The starting design is a 124-residue nanobody (VHH) directed at the ATP-dependent Clp protease adaptor ClpS from a Flavobacteriales bacterium.

Target sequence: MFVSDIKQNTKVKTKTKSTQDISARIILFNDEWHTFEEVIDQIILATGYRTAKAQAKTWEVHTKGKSTIYSGDLHKCLNISCILEKIGLSTEVQY

Starting design: QVQLQESGGGLVQAGDSLRLSCAASGRTSSIVGMGWFRQAPGKEREFVAGIRLSSGEAHYADFVKGRFTISRDNVKNTVYLQMNSLKPEDTAVYYCAAVDADLEPTEDDPGFYWGQGTQVTVSS

Structure prediction before any mutation:
């Protein structure tokens, strides 16, 4: 057992500031596998956005190739990324 | 900066057709998509149709059901929304939107330029 790995469970794999202080954003990328409706529904699930906002974000993804879904707390960005990726959507968290 | 000029709205009867136009001007070289949203009184703004300018690929909201067609004229930097078989529930302010590839979106702003809107009223 590598003791440092076990005792480093609070270790972040990348160098980051405290999650409370970090301004981050979550980017959703276009793909050829998902319908407009599937993407809208997943954005709503991940964010709680109203349908109109999710529609606008989805159209931006389809036209621009990507969209910033949320900007703010890093922990929330990671949670949104997790939910979006449950159906195989491609995301990136930037900070 | 990009400016959007809408035209073609008006009052029509159910079953009629109407064609909306939206001309983009200014720094349009980074505009990659254009489209239409609408907002009826007391309702949220909703997506109607959008078109990718490079390919002409179009997307429509489900309620359109083949009644509306979006098209483009890249020489004039203009998109059109042909609205056929209009219904009273299509009554709304119709907003043109343009997507700038270089504009960084925020949580509350998807990075669109918006027109002032044009009223479409469909009477029974």
């Amino acid at each position: 057992m590598f003791v440092s790995d076990i005792k480093q469970n609070t270790k972040v794999k990348t160098k980051t500031k405290s999650t409370q202080d970090i301004s981050a954003r979550i980017i959703l990328f276009n793909d050829e596998w998902h319908t407009f409706e599937e993407v809208i529904d997943q954005i709503i699930l991940a964010t709680g956005y109203r349908t109109a906002k999710a529609q606008a974000k989805t159209w931006e993804v389809h036209t621009k190739g990507k969209s910033t879904i949320y900007s703010g707390d890093l922990h929330k960005c990671l949670n949104i990324s997790c939910i979006l990726e449950k159906i195989g959507l491609s995301t990136e968290v930037q900070y | 900066q990009v400016q959007l000029q809408e035209s073609g709205g008006g009052l029509v009867q159910a079953g009629d057709s109407l064609r909306l136009s939206c001309a983009a001007s200014g720094r349009t070289s980074s505009i990659v998509g254009m489209g239409w949203f609408r907002q009826a009184p007391g309702k949220e703004r909703e997506f109607v149709a959008g078109i990718r300018l490079s390919s002409g690929e179009a997307h429509y909201a489900d309620f359109v059901k083949g009644r509306f067609t979006i098209s483009r004229d890249n020489v004039k930097n203009t998109v059109y929304l042909q609205m056929n078989s209009l219904k009273p529930e299509d009554t709304a302010v119709y907003y043109c939107a343009a997507v700038d590839a270089d504009l960084e979106p925020t949580e509350d702003d998807p990075g669109f330029y918006w027109g002032q809107g044009t009223q479409v009223t469909v009477s029974s």

All structures here are models, and every effect on binding is predicted rather than measured. Residues are numbered sequentially along each chain, not by an antibody scheme.

The nanobody rests on a largely helical face of the target, using both its framework and its binding loops (CDRs). Framework residues Phe37 and Phe47 join Phe112 of CDR3 around target Trp59. Salt bridges link binder Glu44 to target Arg50 and binder Asp108 to target Lys53. In CDR2, Arg52 hydrogen-bonds to the backbone of target His62 and Thr63, while CDR3 makes backbone hydrogen bonds with target Lys53, Lys57 and Lys64. Each variant is made from, and compared with, the best design so far, called the working design.

## Variant 1: positions 35, 103 and 110

The G35E, L103F and P110I variant is predicted to underperform the starting design, which stays in place. Gly35 in CDR1 originally grazes target Trp59. In CDR3, Leu103 makes a backbone hydrogen bond with target Lys64, and Pro110 lies near target Glu60. Larger side chains may crowd these sites, but the variant has no reliable pose in which to check.

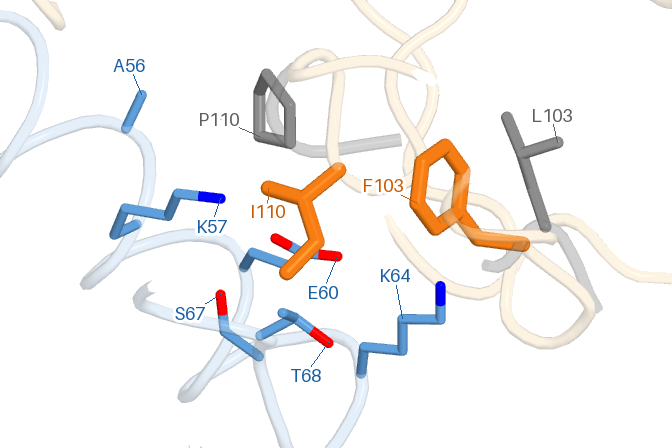
P110I and L103F overlaid on the earlier pose near target Ala56, Glu60 and Lys64, with old side chains gray, new ones orange and target residues blue. Only one of the repeated predictions is pictured each time, with dashes for its possible hydrogen bonds; the text goes by what most predictions agree on, which may be fewer bonds.

## Variant 2: positions 104 and 105

After E104D and P105S in CDR3, predicted affinity is greatly improved. Pro105 lay against target Glu60 and Thr68, whereas serine offers Glu60 a hydrogen bond. Backbone hydrogen bonds also appear between binder Glu107 and target Lys57, and between binder Gly111 and target Glu60. Residue 104 has no lasting contact in either form, so serine is the likelier cause, though neither edit is tested alone. Both enter the working design.

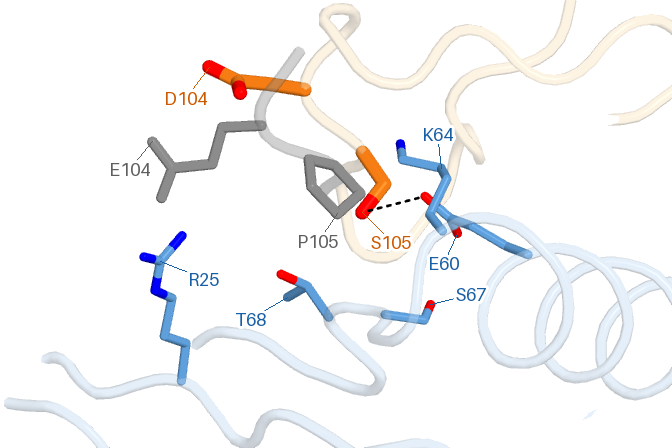
P105S and E104D with target Arg25, Glu60, Lys64 and Thr68.

## Variant 3: positions 99, 103 and 111

Introducing V99H, L103Y and G111T into CDR3 is expected to lower binding, so they are dropped. His99 hydrogen-bonds to target Thr63, and Thr111 to target Glu60. However, Tyr103 loses the backbone bond with target Lys64, binder His59 lets go of target His62, and the salt bridge to target Lys53 breaks. Fitting the bulkier residues may disturb contacts farther away.

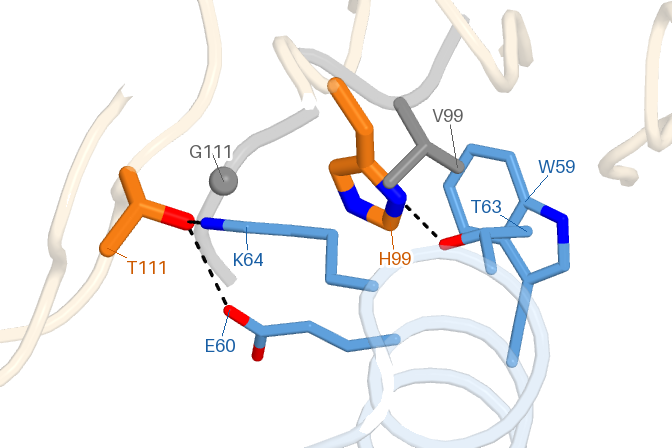
V99H and G111T beside target Trp59, Glu60, Thr63 and Lys64.

## Variant 4: positions 57 and 107

If E57I and E107P are made, the working design is roughly matched in predicted binding, and it stays unchanged. In CDR2, residue 57 gives up only a faint contact with target His62. In CDR3, Pro107 trades backbone bonds with target Lys53 and Lys57 for packing along the target strand from Thr68 to Ser71, apparently an even exchange.

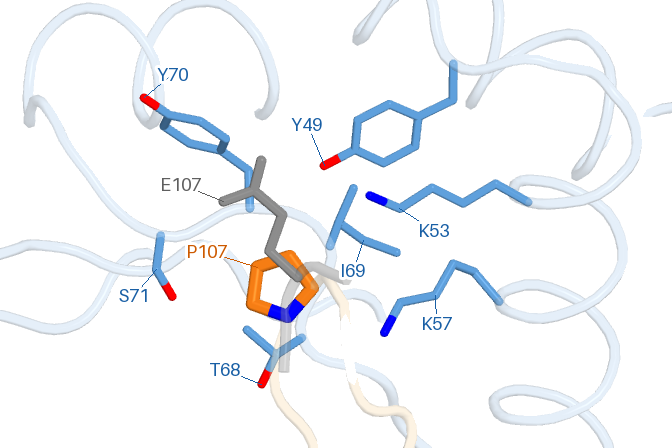
E107P with target Lys53, Lys57 and the strand from Thr68 to Ser71.

## Variant 5: positions 33, 50 and 99

The edits are G33V, G50P and V99A, and computed affinity worsens sharply. None is kept. All three sites, one in each CDR, lie beside target Trp59, the glycines touching it only lightly. Valine may crowd that space, or proline may distort the backbone, but no dependable pose emerges to assign the loss.

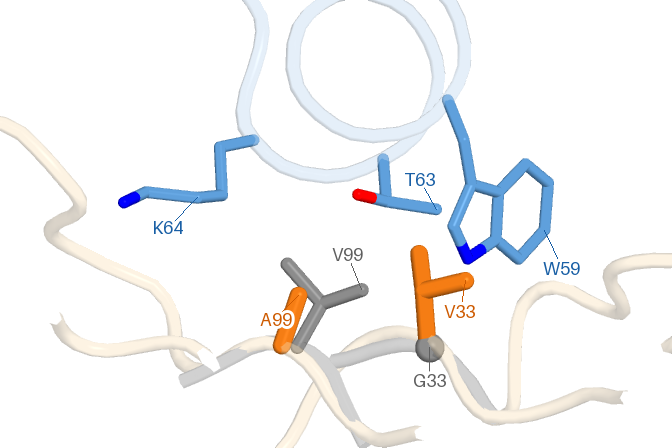
V99A and G33V overlaid on the earlier pose near target Trp59, Thr63 and Lys64.

## Variant 6: positions 32 and 105

For V32H with S105T, modelled binding is weaker than that of the working design, which stands. Val32 in CDR1 nestles against target Thr63 and Lys64, while histidine only brushes Thr63. Thr105 keeps the hydrogen bond to target Glu60, yet both backbone bonds gained in variant 2 disappear. Preserving the hydroxyl is evidently not enough in this pairing.

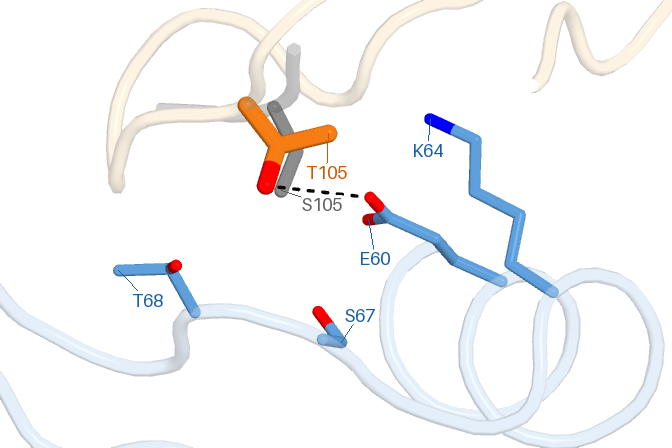
S105T beside target Glu60, Lys64, Ser67 and Thr68.

## Variant 7: positions 101, 105 and 112

The A101L, S105D and F112H variant falls short of the working design in predicted binding and is set aside. Leu101 stays marginal, and Asp105 bonds to the backbone of target Thr68 but brings negative charge near target Glu60. His112 leaves the target's Ala56 and Trp59 for Lys64, and binder Phe47 loses its hold on target Phe36. New CDR2 bonds to target His62 seem not to repay the lost nonpolar packing.

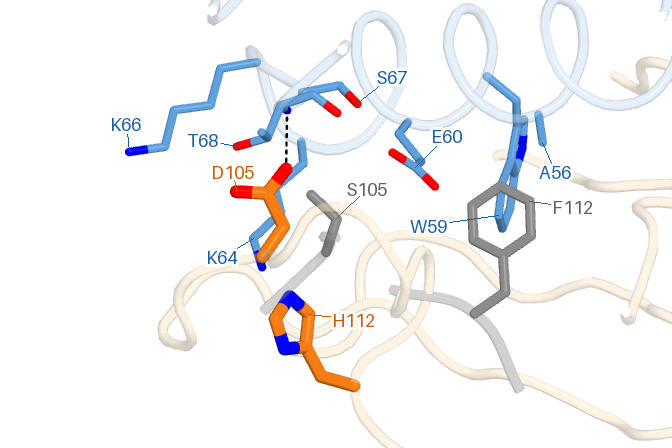
S105D and F112H with target Ala56, Trp59, Glu60, Lys64 and Thr68.

## Variant 8: positions 59 and 107

Predicted affinity after H59L and E107I is essentially unchanged, and neither edit is adopted. In CDR2, Leu59 still lies against target Phe36 and His62, without histidine's hydrogen bond. Ile107 retains the contacts with target Lys53 and Tyr70 but not the bond with Lys57. Packing may matter more at these sites than the two lost bonds.

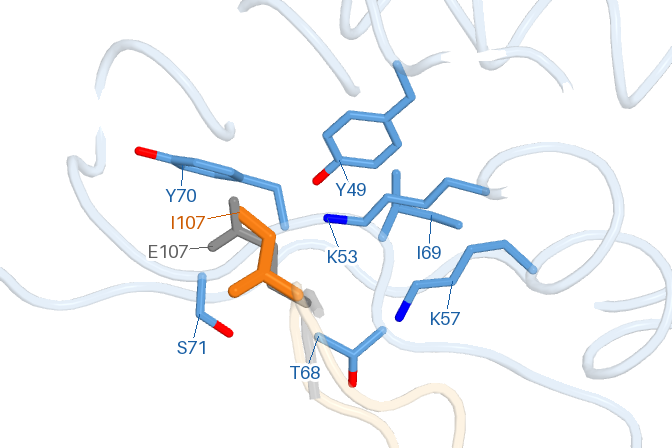
E107I near target Lys53, Lys57 and Tyr70.

## Variant 9: positions 101 and 103

Introducing A101R and L103P into CDR3 lowers computed binding, so the working design stays. Arg101, like alanine, only skims target Lys64. Pro103 loses the backbone bond with that lysine, and binder Val99 and Gly111 lose contacts with target Thr63 and Glu60, respectively. Proline may reshape the loop at a cost exceeding the new salt bridge between binder Asp104 and target Arg25.

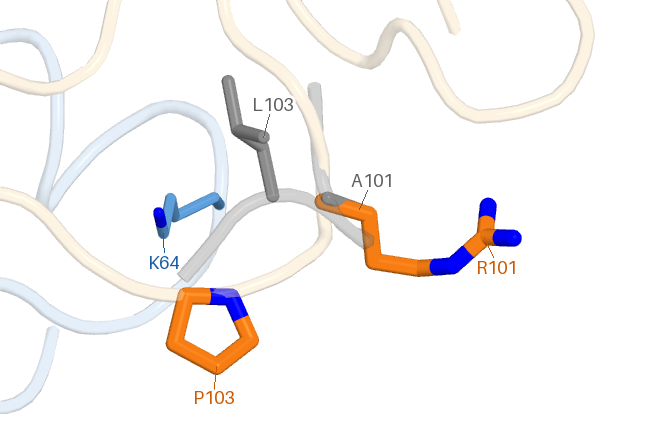
L103P and A101R near target Lys64, with the old binder overlaid on the new pose.

## Variant 10: positions 33, 106 and 111

If G33S, T106E and G111A are made, the working design remains the better predicted binder. Ser33 in CDR1 gains packing against target Trp59 and a hydrogen bond to target Thr63, and Glu106 keeps its backbone bond with target Lys57. But binder residues 105 and 111 both lose their bonds to target Glu60, suggesting that even an added methyl group at 111 may unsettle CDR3.

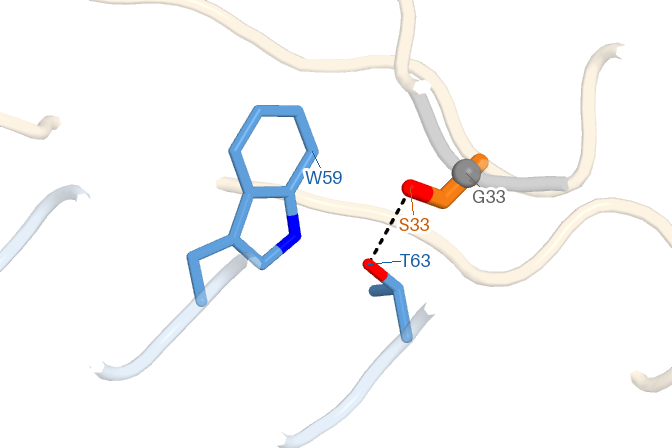
G33S beside target Trp59 and Thr63.

## Variant 11: positions 51, 105 and 107

With I51S, S105L and E107R, modelled affinity worsens, and the edits are discarded. Residue 51 in CDR2 remains peripheral. Leu105 replaces the hydrogen bond to target Glu60 with packing and a backbone bond to target Thr68. Arg107 loses the packing against target Tyr70, and neither it nor binder Thr106 still bonds with target Lys57. A positive charge may be unwelcome among these lysines.

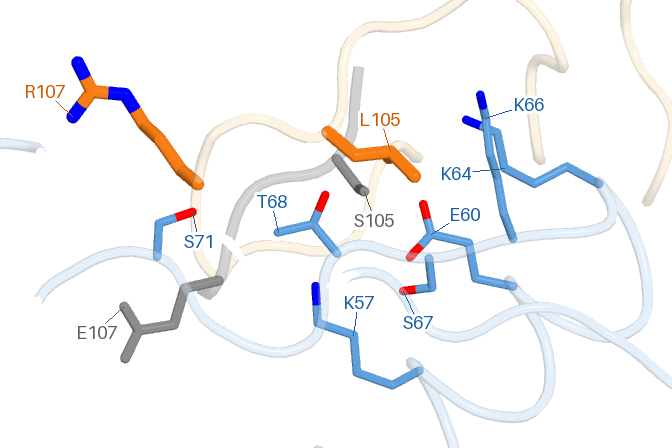
S105L and E107R with target Lys57, Glu60, Thr68 and Ser71.

## Variant 12: positions 100, 105 and 111

For D100G, S105P and G111S together, predicted binding is far weaker than that of the working design, which is retained. All three CDR3 residues made hydrogen bonds, Asp100 with target Lys64 and the others with target Glu60. The variant cannot be placed reliably, so disruption of this network is only a plausible explanation.

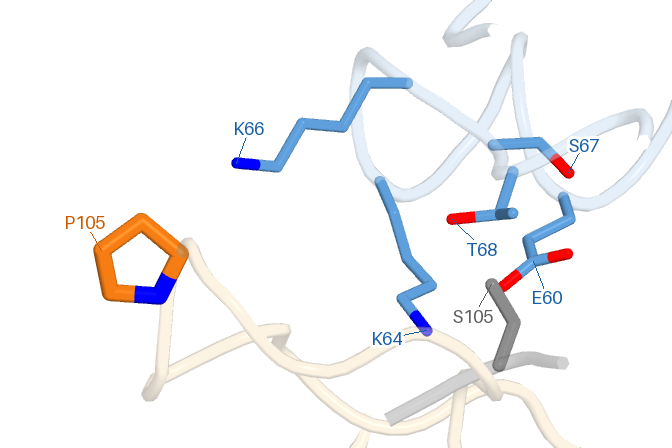
S105P overlaid on the earlier pose near target Glu60, Lys64 and Thr68.

## Variant 13: positions 103 and 112

The L103P and F112Y variant trails the working design by a wide predicted margin and is dropped. Phe112 sits against target Ala56, Trp59 and Glu60, where an added hydroxyl may not fit. However, Pro103 also featured in the weaker variant 9, and without a trustworthy pose neither edit can be singled out.

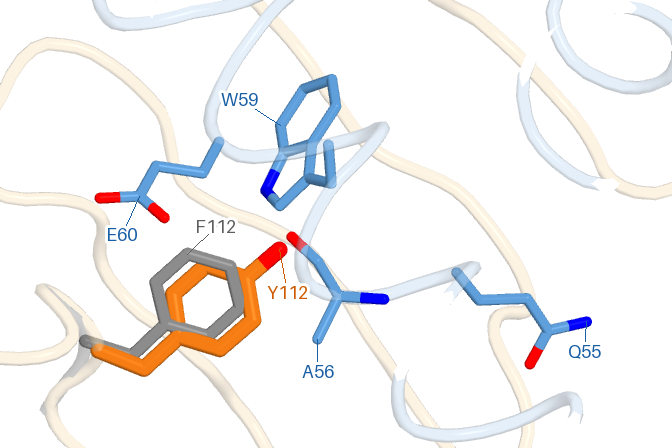
F112Y overlaid on the earlier pose near target Gln55, Ala56, Trp59 and Glu60.

## Variant 14: positions 101, 105 and 107

After A101E, S105D and E107D, computed affinity is about the same, and the working design stands. Glu101 hardly engages target Lys64. Asp105 again sits near the like charge of target Glu60, but it and Asp107 hydrogen-bond to the target backbone at Thr68 and Ser71, respectively. These bonds to the strand may offset the repulsion.

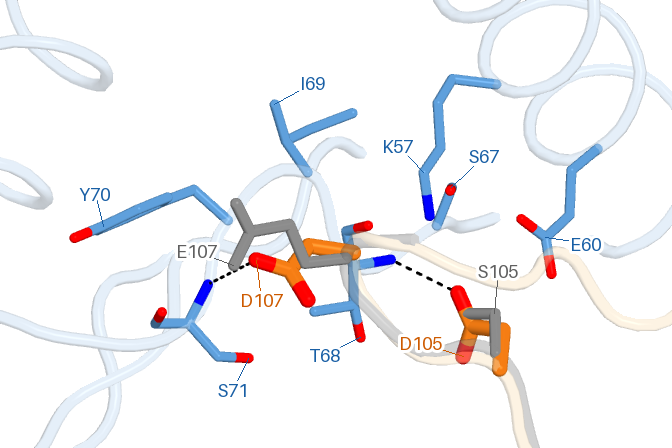
E107D and S105D with target Glu60, Thr68, Tyr70 and Ser71.

## Variant 15: positions 52, 101 and 108

Introducing R52P, A101L and D108I is predicted to weaken binding, and none is carried forward. Pro52 in CDR2 cannot supply arginine's hydrogen bond to the backbone of target His62, and Ile108 in CDR3 cannot form the salt bridge with target Lys53. Leu101 now leans on target Lys64, which appears too little to replace those polar anchors.

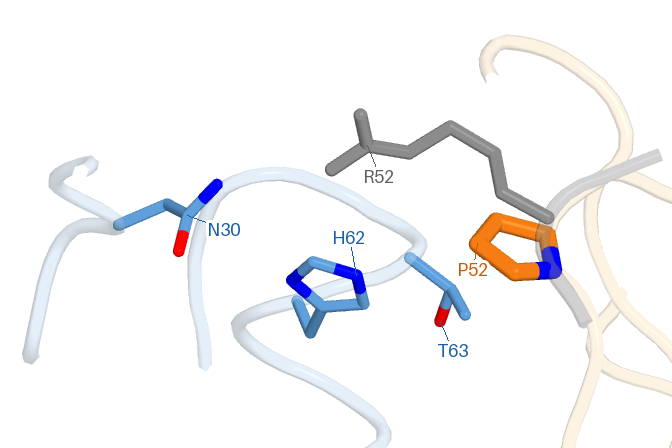
R52P near target Asn30, His62 and Thr63.

## Variant 16: positions 57, 99 and 107

If E57I, V99A and E107P are made, the working design is outperformed in predicted binding, so all three are adopted. Ile57 has no stable contact, while Pro107 lines the target strand and this time keeps the backbone bond with target Lys53. Ala99 withdraws from target Trp59 but still meets Thr63 and Lys64. Binder Gly111 loses its bond with target Glu60, as binder Pro110 settles against that residue and gains a backbone bond with target Lys64.

Only V99A separates this from variant 4, so alanine makes the difference in this background, perhaps by giving CDR3 room to settle. The large loss in variant 5 therefore more likely involves the replaced glycines.

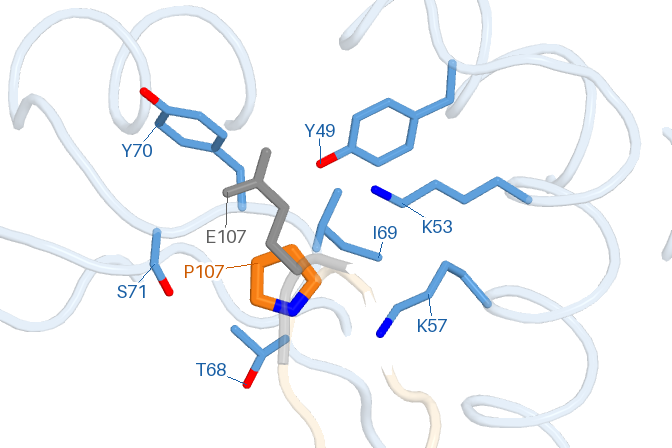
E107P beside target Lys53, Thr68, Ile69, Tyr70 and Ser71.

## Variant 17: positions 99 and 112

With A99S and F112I, expected affinity falls steeply, and both are rejected. The nanobody takes a different pose, in which Ser99 has left target Thr63 and Lys64 for a glancing contact with Lys53, and Ile112 has no consistent partner. A branched side chain may be a poor substitute for a flat ring beside target Trp59, although the serine could also contribute.

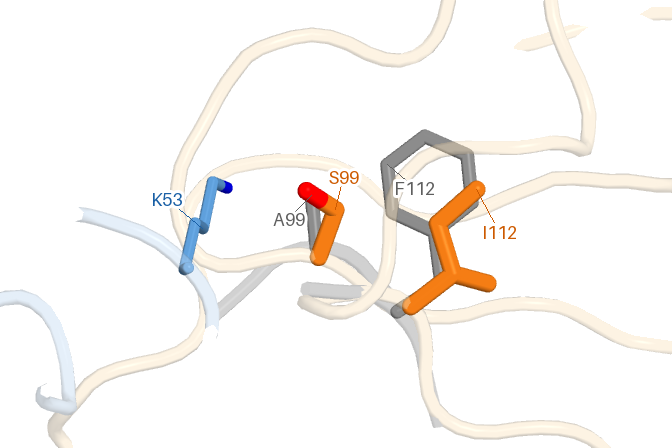
A99S and F112I with target Lys53, the old binder overlaid on the new pose.

## Variant 18: positions 55 and 101

For S55D with A101P, modelled binding is stronger than that of the working design, and both edits are kept. The contacts do not explain the gain. Asp55 in CDR2 has no regular partner, Pro101 in CDR3 only grazes target Lys64, and binder Ser105 loses a bond to the backbone of target Thr68. Stiffening of the loop by proline is one possibility.

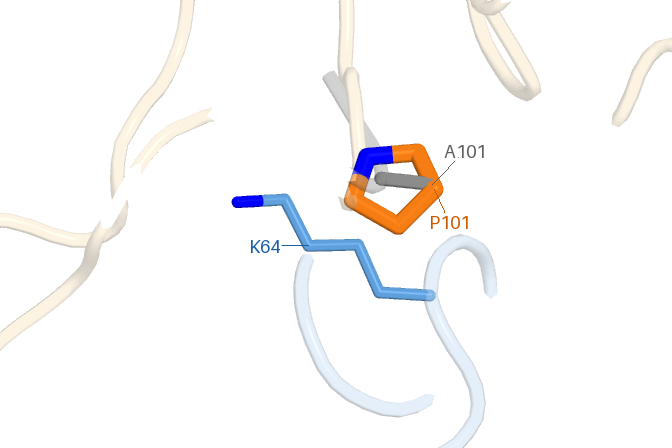
A101P beside target Lys64.

## Variant 19: positions 50 and 112

The G50M and F112P variant is predicted to bind far less well than the working design and is discarded. Methionine adds bulk in CDR2 where glycine just reached target Trp59, and proline removes the CDR3 ring that lay against target Trp59 and Glu60. Either could spoil the fit, but there is no credible pose to inspect.

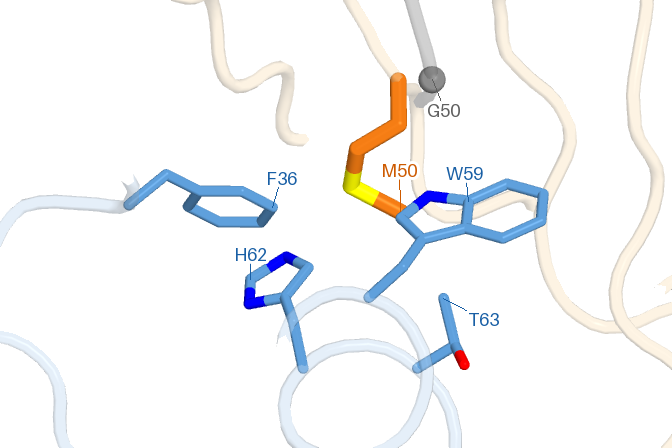
G50M overlaid on the earlier pose near target Phe36, Trp59, His62 and Thr63.

## The final design and what the target favors

The best design overall is variant 18, which carries S55D, E57I, V99A, A101P, E104D, P105S and E107P. Its interface is modelled with confidence, and its predicted binding is far better than at the start.

Final sequence: QVQLQESGGGLVQAGDSLRLSCAASGRTSSIVGMGWFRQAPGKEREFVAGIRLSDGIAHYADFVKGRFTISRDNVKNTVYLQMNSLKPEDTAVYYCAAADPDLDSTPDDPGFYWGQGTQVTVSS

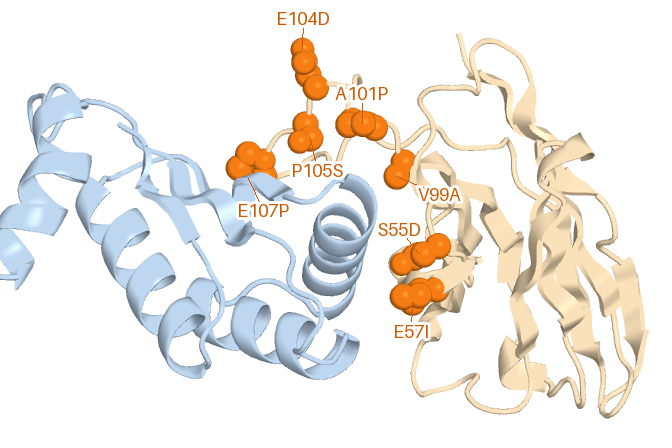
The final complex, with the target pale blue, the binder pale orange and side chains that differ from the start as orange spheres.

The predictions favor a binder that surrounds target Trp59 with aromatic rings, here Phe37, Phe47 and Phe112, and keeps small residues nearby: glycine at 33, 35 and 50, and alanine at 99. Every variant that replaces Phe112, Gly111, Leu103 or one of those three glycines fares worse, though always alongside other edits.

Along CDR3, they favor a small hydrogen-bonding residue at 105, with serine facing target Glu60 in the best designs, and a loop shape that preserves backbone bonds with target Lys57 and Lys64. Binder position 107 accepts acidic or nonpolar residues that pack against target Tyr70, and binder position 59 appears to accept leucine as well as histidine. Around this core, the preferred design pairs Glu44, Arg52 and Asp108 with the opposite charges of target Arg50, Glu32 and Lys53.

The predictions argue against crowding target Trp59, placing arginine at binder position 107, or stripping the polar anchors at binder positions 52 and 108. Added contacts tend not to help when they come at the expense of the network that holds CDR3 against the target.